# Editing a nanobody against a clostridial nucleotidyl transferase domain protein

Target sequence: MDEKIIYSMAKRIEEKFNPEKIIVFGSWAKGEAGPNSDVDILVIMDCAREKKRQMQVAIRKELREFKVPKDVIVASLSDINKHKDSWWTVYHPALKEGVVMYER

Starting nanobody (VHH): EVQLVESGGGVVQPGGSLRLSCAASGFPVSLHTMYWYRQAAGIERELIAYITRDGTTGYVDSVKGRFTISRDNSENTMYLQMNSLRAEDTGLYYCARARSLSIEPYRVTGSNLHWGQGTLVTVSS

This is the structural model for those sequences.
Amino acid sequence: MDEKIIYSMAKRIEEKFNPEKIIVFGSWAKGEAGPNSDVDILVIMDCAREKKRQMQVAIRKELREFKVPKDVIVASLSDINKHKDSWWTVYHPALKEGVVMYER
Amino acid sequence: EVQLVESGGGVVQPGGSLRLSCAASGFPVSLHTMYWYRQAAGIERELIAYITRDGTTGYVDSVKGRFTISRDNSENTMYLQMNSLRAEDTGLYYCARARSLSIEPYRVTGSNLHWGQGTLVTVSS
């Protein structure tokens, strides 16, 4: 997996959406990525929880030009603060094992 | 979590050399612009050197030719080689990483950086 593409995607997200944090996690962050692995991206936003899916769609649309499989998850600040130490959440792998690409 | 830990500071005579280290965790040093700053007593932290993701380096004129920034991606560590040290180089040396991917190195401000704790360099006879 080309690190330049991952860097470029994170930079695009920062520029277009001004998030609180961008974390890349999963197989790439662990050095286990294969040619068909998704790039797993957690984007933490200061947004209402009901807006999370709208933001996920917008970010995925913005990243369409990057020709890698990707999985984008948006979390609100309240989601992260409430669950940051919780092992059972979808956010836990990103928060514990992820690479922090951007942090406001 | 982004963490930066400096080491290698100490007391050295004028004309001497030191190598500072900045051990990073929570990110690969290869993907981010990284910085060395210094702070003399009673003065604001000043940028002295940077290294970008693609390896481009920059230096403030007062250290150019004497200091060399580098990194070792396999050790996830950045270095500052300081030669021909002068009394005015005395200060607390910080490594830092840009919070943003989009800000040019010369436009970064202190609030836009992740900071280390600092390592003290004293140049005295």

The target is a polymerase nucleotidyl transferase domain-containing protein from Clostridia. The site combines a helical surface, including target Y7, E14 and W28, with a strand running from V99 to E103. The nanobody reaches both parts mainly through its CDR1 and CDR3 loops. Numbering is sequential along each chain and follows no antibody scheme.

Every structure here is predicted, and every outcome is inferred from those predictions, with nothing measured. Each mutant is built from the best design so far, the incumbent, and compared with it. Edits are always in the binder.

## 1. F27L/L101Y

F27 in CDR1 grazes target V99 and V100. L101 in CDR3 nestles among target Y7, A10, K11 and M101, while its backbone hydrogen-bonds to Y7 and E14. The mutant is expected to be a weaker binder and is dropped. It has no reliable bound pose. Tyrosine may be too large for the leucine's niche, though F27L could also contribute.

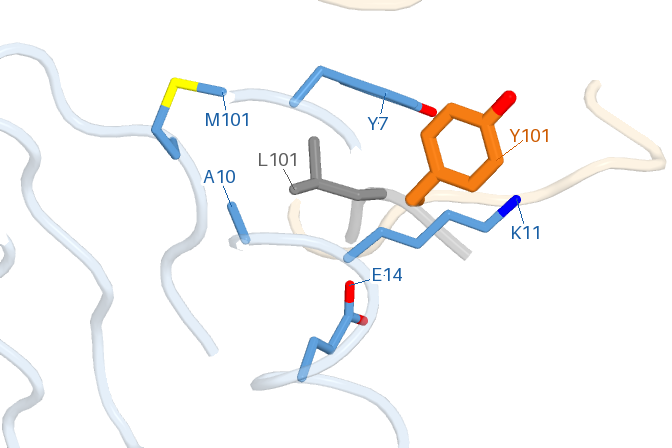
L101Y is overlaid on the earlier pose, with the old side chain gray, the new one orange, and target Y7, A10, K11, E14 and M101 blue. Throughout, dashed lines are the polar contacts of just the one model drawn; some don't hold up in repeat predictions, and the text doesn't count them.

## 2. L31D/R99L

L31 in CDR1 rests against target E3, W28 and M101. R99 in CDR3 pairs backbone to backbone with target E103 and hydrogen-bonds to the backbone of R104. The result is a predicted loss, with no dependable placement. Aspartate would put a negative charge near E3 on a largely oily patch, and leucine's side chain cannot hydrogen-bond, so either edit might be responsible.

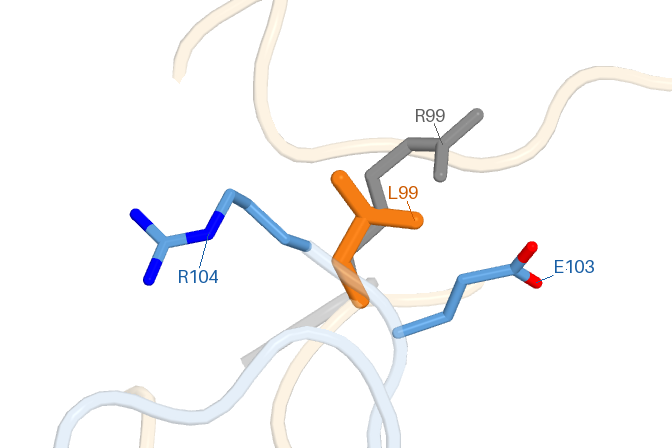
R99L is superimposed on the earlier pose beside target E103 and R104.

## 3. F27V/R99A

Binder F27 lies at the fringe of target V99 and V100, and R99 bonds to the target backbone at E103 and R104. By the model, this mutant is less likely to bind. Its pose is uncertain. Alanine may forfeit the R104 bond, or F27 may help shape CDR1 despite its light contact.

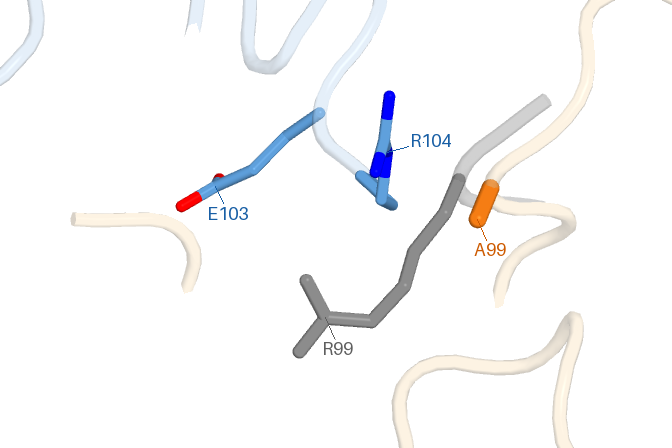
R99A is shown with target E103 and R104.

## 4. R97V

The side chain of R97 in CDR3 hydrogen-bonds to the backbone of target V100. Replacing it is computed to be unfavorable, so the starting design remains the incumbent. No trustworthy pose emerges. This single edit ties the loss to position 97, probably because valine has neither the reach nor the donor groups to engage the strand.

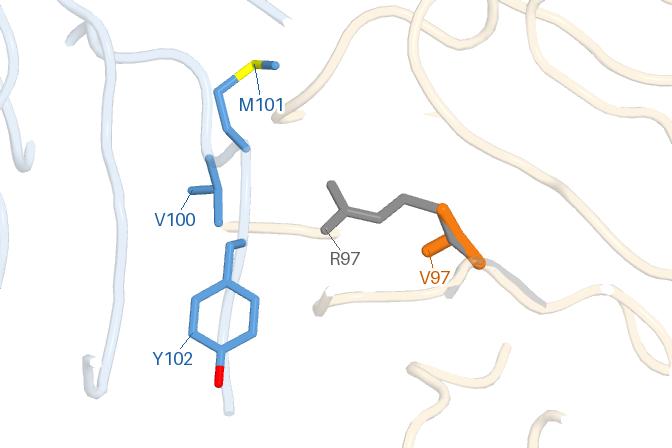
R97V is overlaid on the earlier pose near target V100, M101 and Y102.

## 5. P28F/L31W

In CDR1, P28 touches target V99, and L31 touches target E3, W28 and M101. Together the edits are expected to enhance affinity, and the mutant becomes the incumbent.

F28 keeps V99 and adds target A29. W31 leaves target W28, lies against E3, I6, V99 and M101, and hydrogen-bonds to E3. Elsewhere, binder R97 gains a bond to the target M101 backbone, while binder S102 loses its backbone bond to E14. The larger rings plausibly cover more hydrophobic surface, although neither edit can be credited alone.

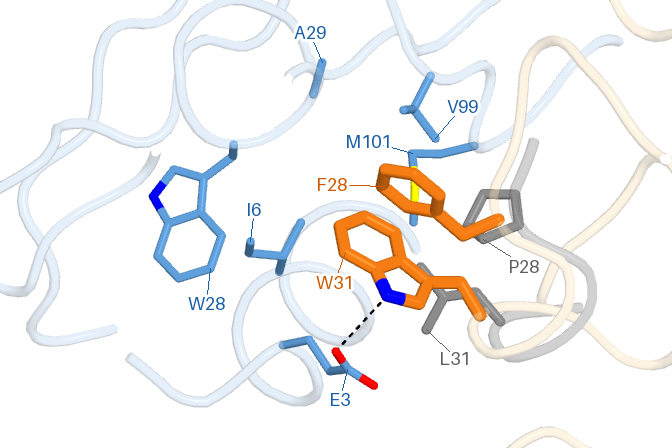
P28F and L31W are shown among target E3, I6, W28, A29, V99 and M101.

## 6. A98P

A98 in CDR3 makes no lasting contact with the target. Proline brings a predicted gain and is carried forward. It makes no lasting contact either, but binder S100 now leans on target Y102. Proline restricts backbone rotation, so it may hold the loop in a useful shape between R97 and R99, which both bond to the target strand.

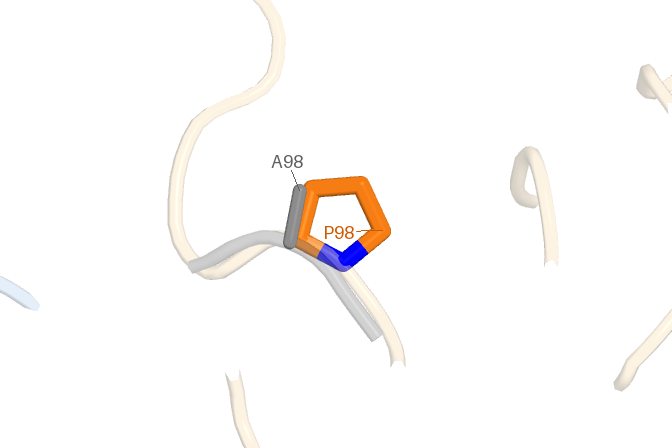
A98P is shown with no target residue close enough to draw.

## 7. G26T/F28W

G26 in CDR1 shares a backbone hydrogen bond with target V100, and F28 covers target A29 and V99. The mutant is expected to be a much weaker binder and is set aside.

T26 keeps the bond, but the new tryptophan retains only V99. In CDR3, R99 loses its backbone pairing with target E103, S100 leaves Y102 and L101 leaves M101. Binder V2 and H114 gain hydrogen bonds to E103, and W31 gains one to E3. Extra bulk in CDR1 may shift the whole nanobody at the expense of CDR3.

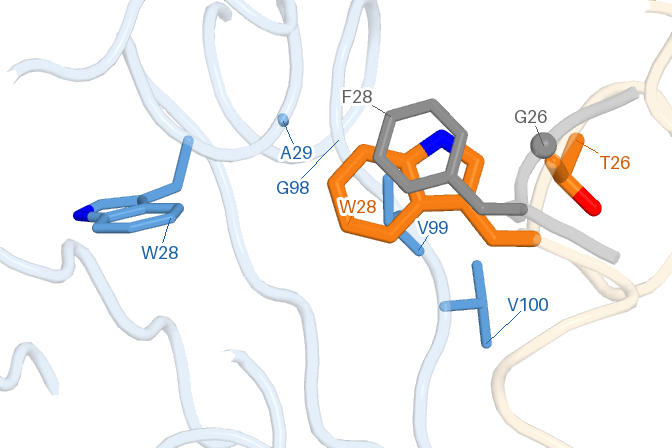
G26T and F28W appear with target W28, A29, G98, V99 and V100.

## 8. G26T/W31I

Binder G26 bonds to the target V100 backbone, and W31 in this incumbent contacts target E3, I6 and M101. A large predicted loss follows, and the model cannot place the mutant with confidence. Isoleucine offers less surface than tryptophan, which may matter. Both G26T mutants fare badly, but neither isolates that edit.

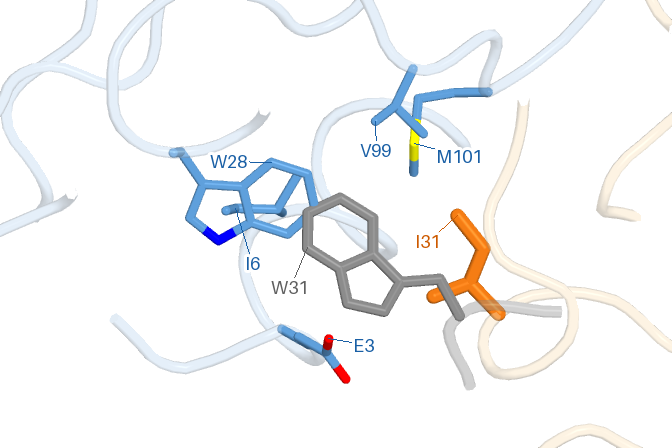
W31I is shown against target E3, I6, W28, V99 and M101.

## 9. R97H

Binder R97 now hydrogen-bonds to the target backbone at both V100 and M101. Histidine is expected to reduce affinity, so arginine stays. H97 has no persistent target contact, and binder S100 and L101 come away from target Y102 and M101, respectively. Histidine can donate a hydrogen bond, so this result and R97V together suggest that arginine's length matters.

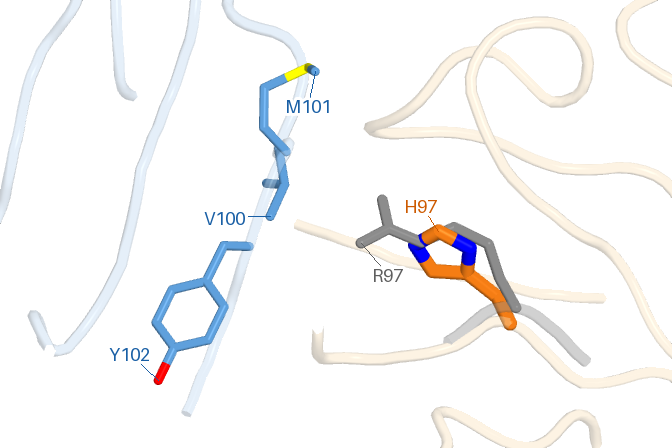
R97H appears beside target V100, M101 and Y102.

## 10. G26N/L101F

Binder G26 pairs with the target V100 backbone, while L101 fills the space among target Y7, A10, K11 and M101. The pair is computed to be strongly unfavorable and yields no convincing pose. As with L101Y, a ring may crowd this space. Alternatively, position 26 may need glycine's small size or flexibility.

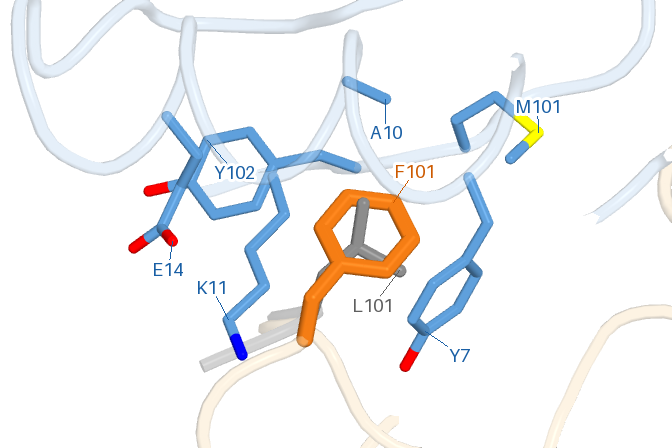
L101F is shown among target Y7, A10, K11, E14, M101 and Y102.

## 11. W31F/R99M

Binder W31 sits on target E3, I6 and M101, and R99 bonds to target E103 and R104. This mutant is far less likely to bind, by the model, and the incumbent stands. With no settled pose, the reasons are tentative: phenylalanine is smaller than tryptophan, and methionine keeps much of arginine's length but lacks its charge and side-chain donors.

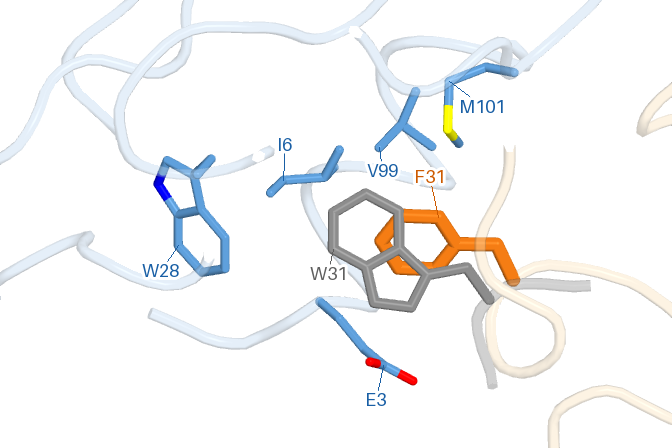
W31F appears with target E3, I6, W28, V99 and M101.

## 12. T33V/G58Y

Neither T33 in CDR1 nor G58 in CDR2 consistently touches the target. The mutant is expected to be a stronger binder, and both edits join the incumbent. The new residues also stay off the interface, yet binder S102 regains its backbone bond to target E14 and settles against E15. An indirect effect on loop shape is possible, but the contacts do not show how it would arise or from which edit.

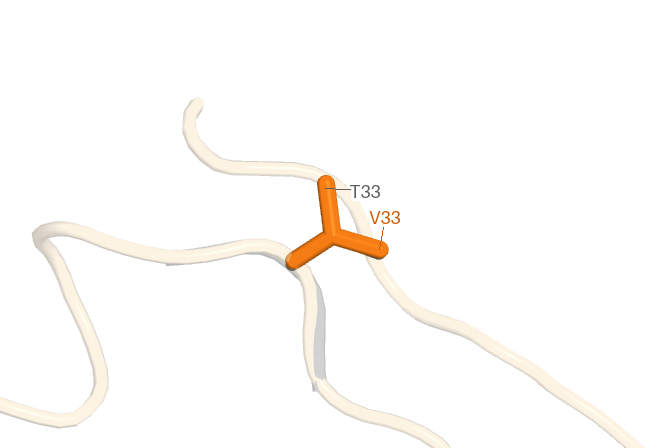
T33V is shown, with no target residue near enough to include.

## 13. R53Y/S100G

R53 in CDR2 lies against target Y7. S100 in CDR3 hydrogen-bonds to target E14 and touches Y102. The edits are expected to reduce affinity sharply and are discarded. Y53 keeps Y7 and adds target K4, but G100 only brushes E14 and Y102, and binder S102 slips off E15. Losing the serine hydroxyl and loosening the loop is a plausible cause, though R53Y may share responsibility.

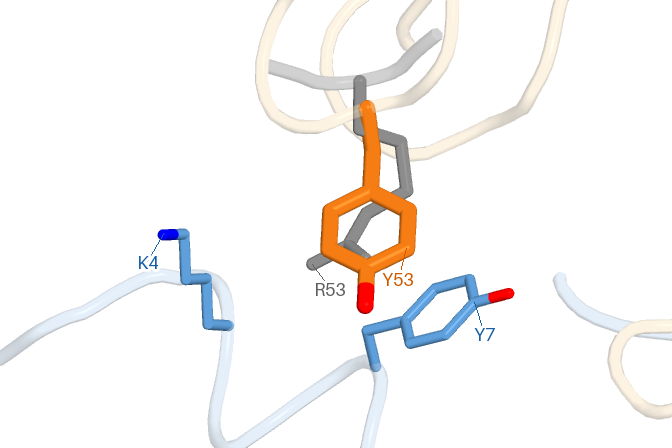
R53Y is shown next to target K4 and Y7.

## 14. W31M/L101K

Binder W31 now spans target E3, I6, V99 and M101, and L101 occupies its niche by target Y7, A10, K11 and M101. The predicted loss is large, and the bound arrangement is unresolved. Lysine would bring a positive charge into a partly nonpolar space beside K11, while methionine gives up a broad, rigid ring. Either could be costly.

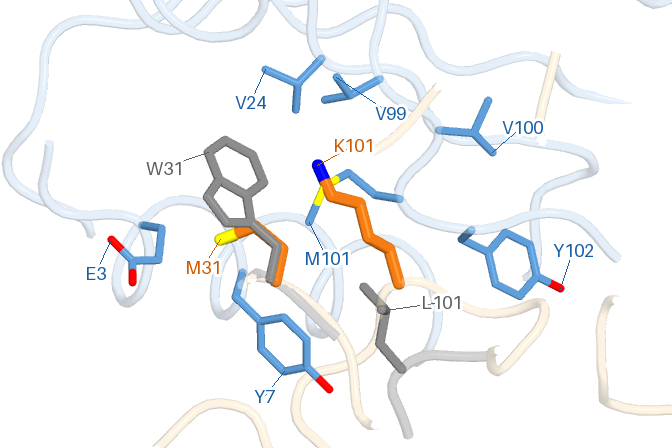
W31M and L101K are overlaid on the earlier pose with target E3, Y7, V24 and V99 through Y102.

## 15. F28I/W31I

Binder F28 contacts target A29 and V99, next to W31 on target E3, I6, V99 and M101. Exchanging both rings for isoleucine is computed to be highly unfavorable. I28 keeps V99 and trades A29 for target W28, while I31 reaches only E3 and M101. Hydrophobicity alone seems insufficient here, and size and shape probably count too.

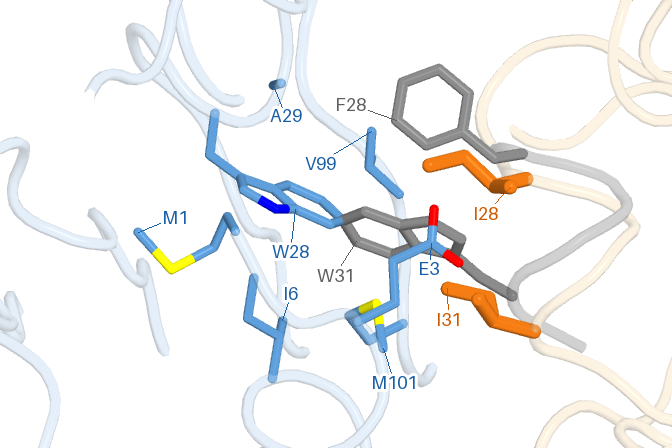
F28I and W31I appear among target M1, E3, I6, W28, A29, V99 and M101.

## 16. F28A/R53Y

Binder F28 rests on target A29 and V99, and R53 on target Y7. The model makes this mutant much less likely to bind and finds no reliable pose. Alanine probably leaves the patch under F28 uncovered. R53Y is never tested alone, so its share remains unknown.

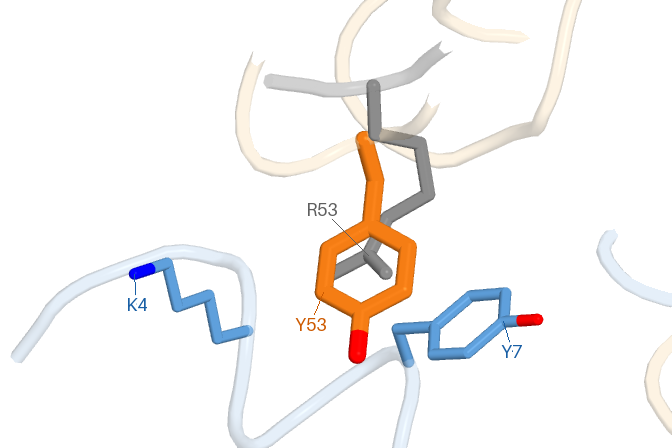
R53Y appears with target K4 and Y7.

## 17. H32L

H32 in CDR1 touches target M101. Predicted affinity is essentially unchanged, and the incumbent keeps its histidine. L32 only skims target Y7 and M101. Binder R99 gains packing and a salt bridge with target E103, and H114 hydrogen-bonds to it, while S102 loses contact with E15. These changes may roughly cancel.

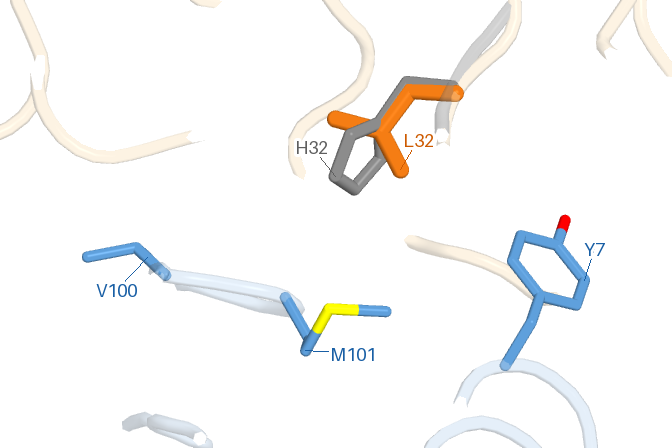
H32L is shown near target Y7, V100 and M101.

## The final design and what the target favors

The best design is mutant 12, which carries P28F/L31W/T33V/G58Y/A98P relative to the start. It is expected to be a much stronger binder than the starting nanobody, and its interface is predicted with confidence.

Final sequence: EVQLVESGGGVVQPGGSLRLSCAASGFFVSWHVMYWYRQAAGIERELIAYITRDGTTYYVDSVKGRFTISRDNSENTMYLQMNSLRAEDTGLYYCARPRSLSIEPYRVTGSNLHWGQGTLVTVSS

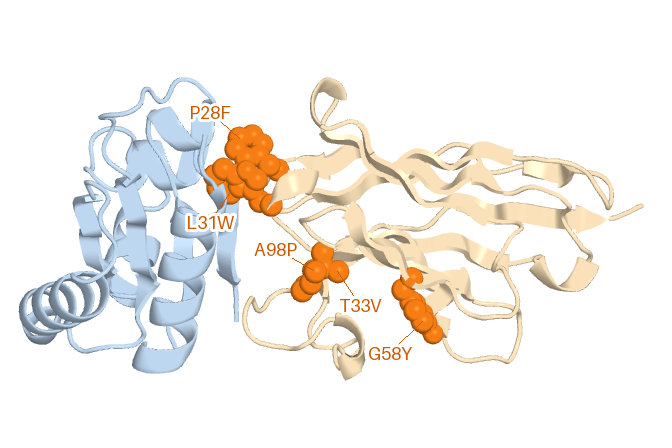
The whole final complex is shown with the target pale blue, the binder pale orange, and side chains that differ from the start as orange spheres.

The predictions favor a binder that hydrogen-bonds to the target backbone between V100 and R104, using G26, R97 and R99. The case for a long donor side chain is clearest at 97, where single edits test it. Beside the strand, they favor broad aromatic residues, F28 and W31 together, over the patch formed by target I6, A29, V99 and M101.

Toward the first helix, the favored arrangement has an aliphatic leucine at binder 101, small hydroxyl side chains at 100 and 102 for target E14, and R53 against target Y7. Away from direct contact, the predictions favor P98 and the V33/Y58 pair.

They argue against shortening binder R97. On the less certain evidence of paired edits, they also argue against adding a side chain at 26, shrinking F27 or W31, replacing F28, making 99 nonpolar, using glycine at 100, or putting a ring or a positive charge at 101.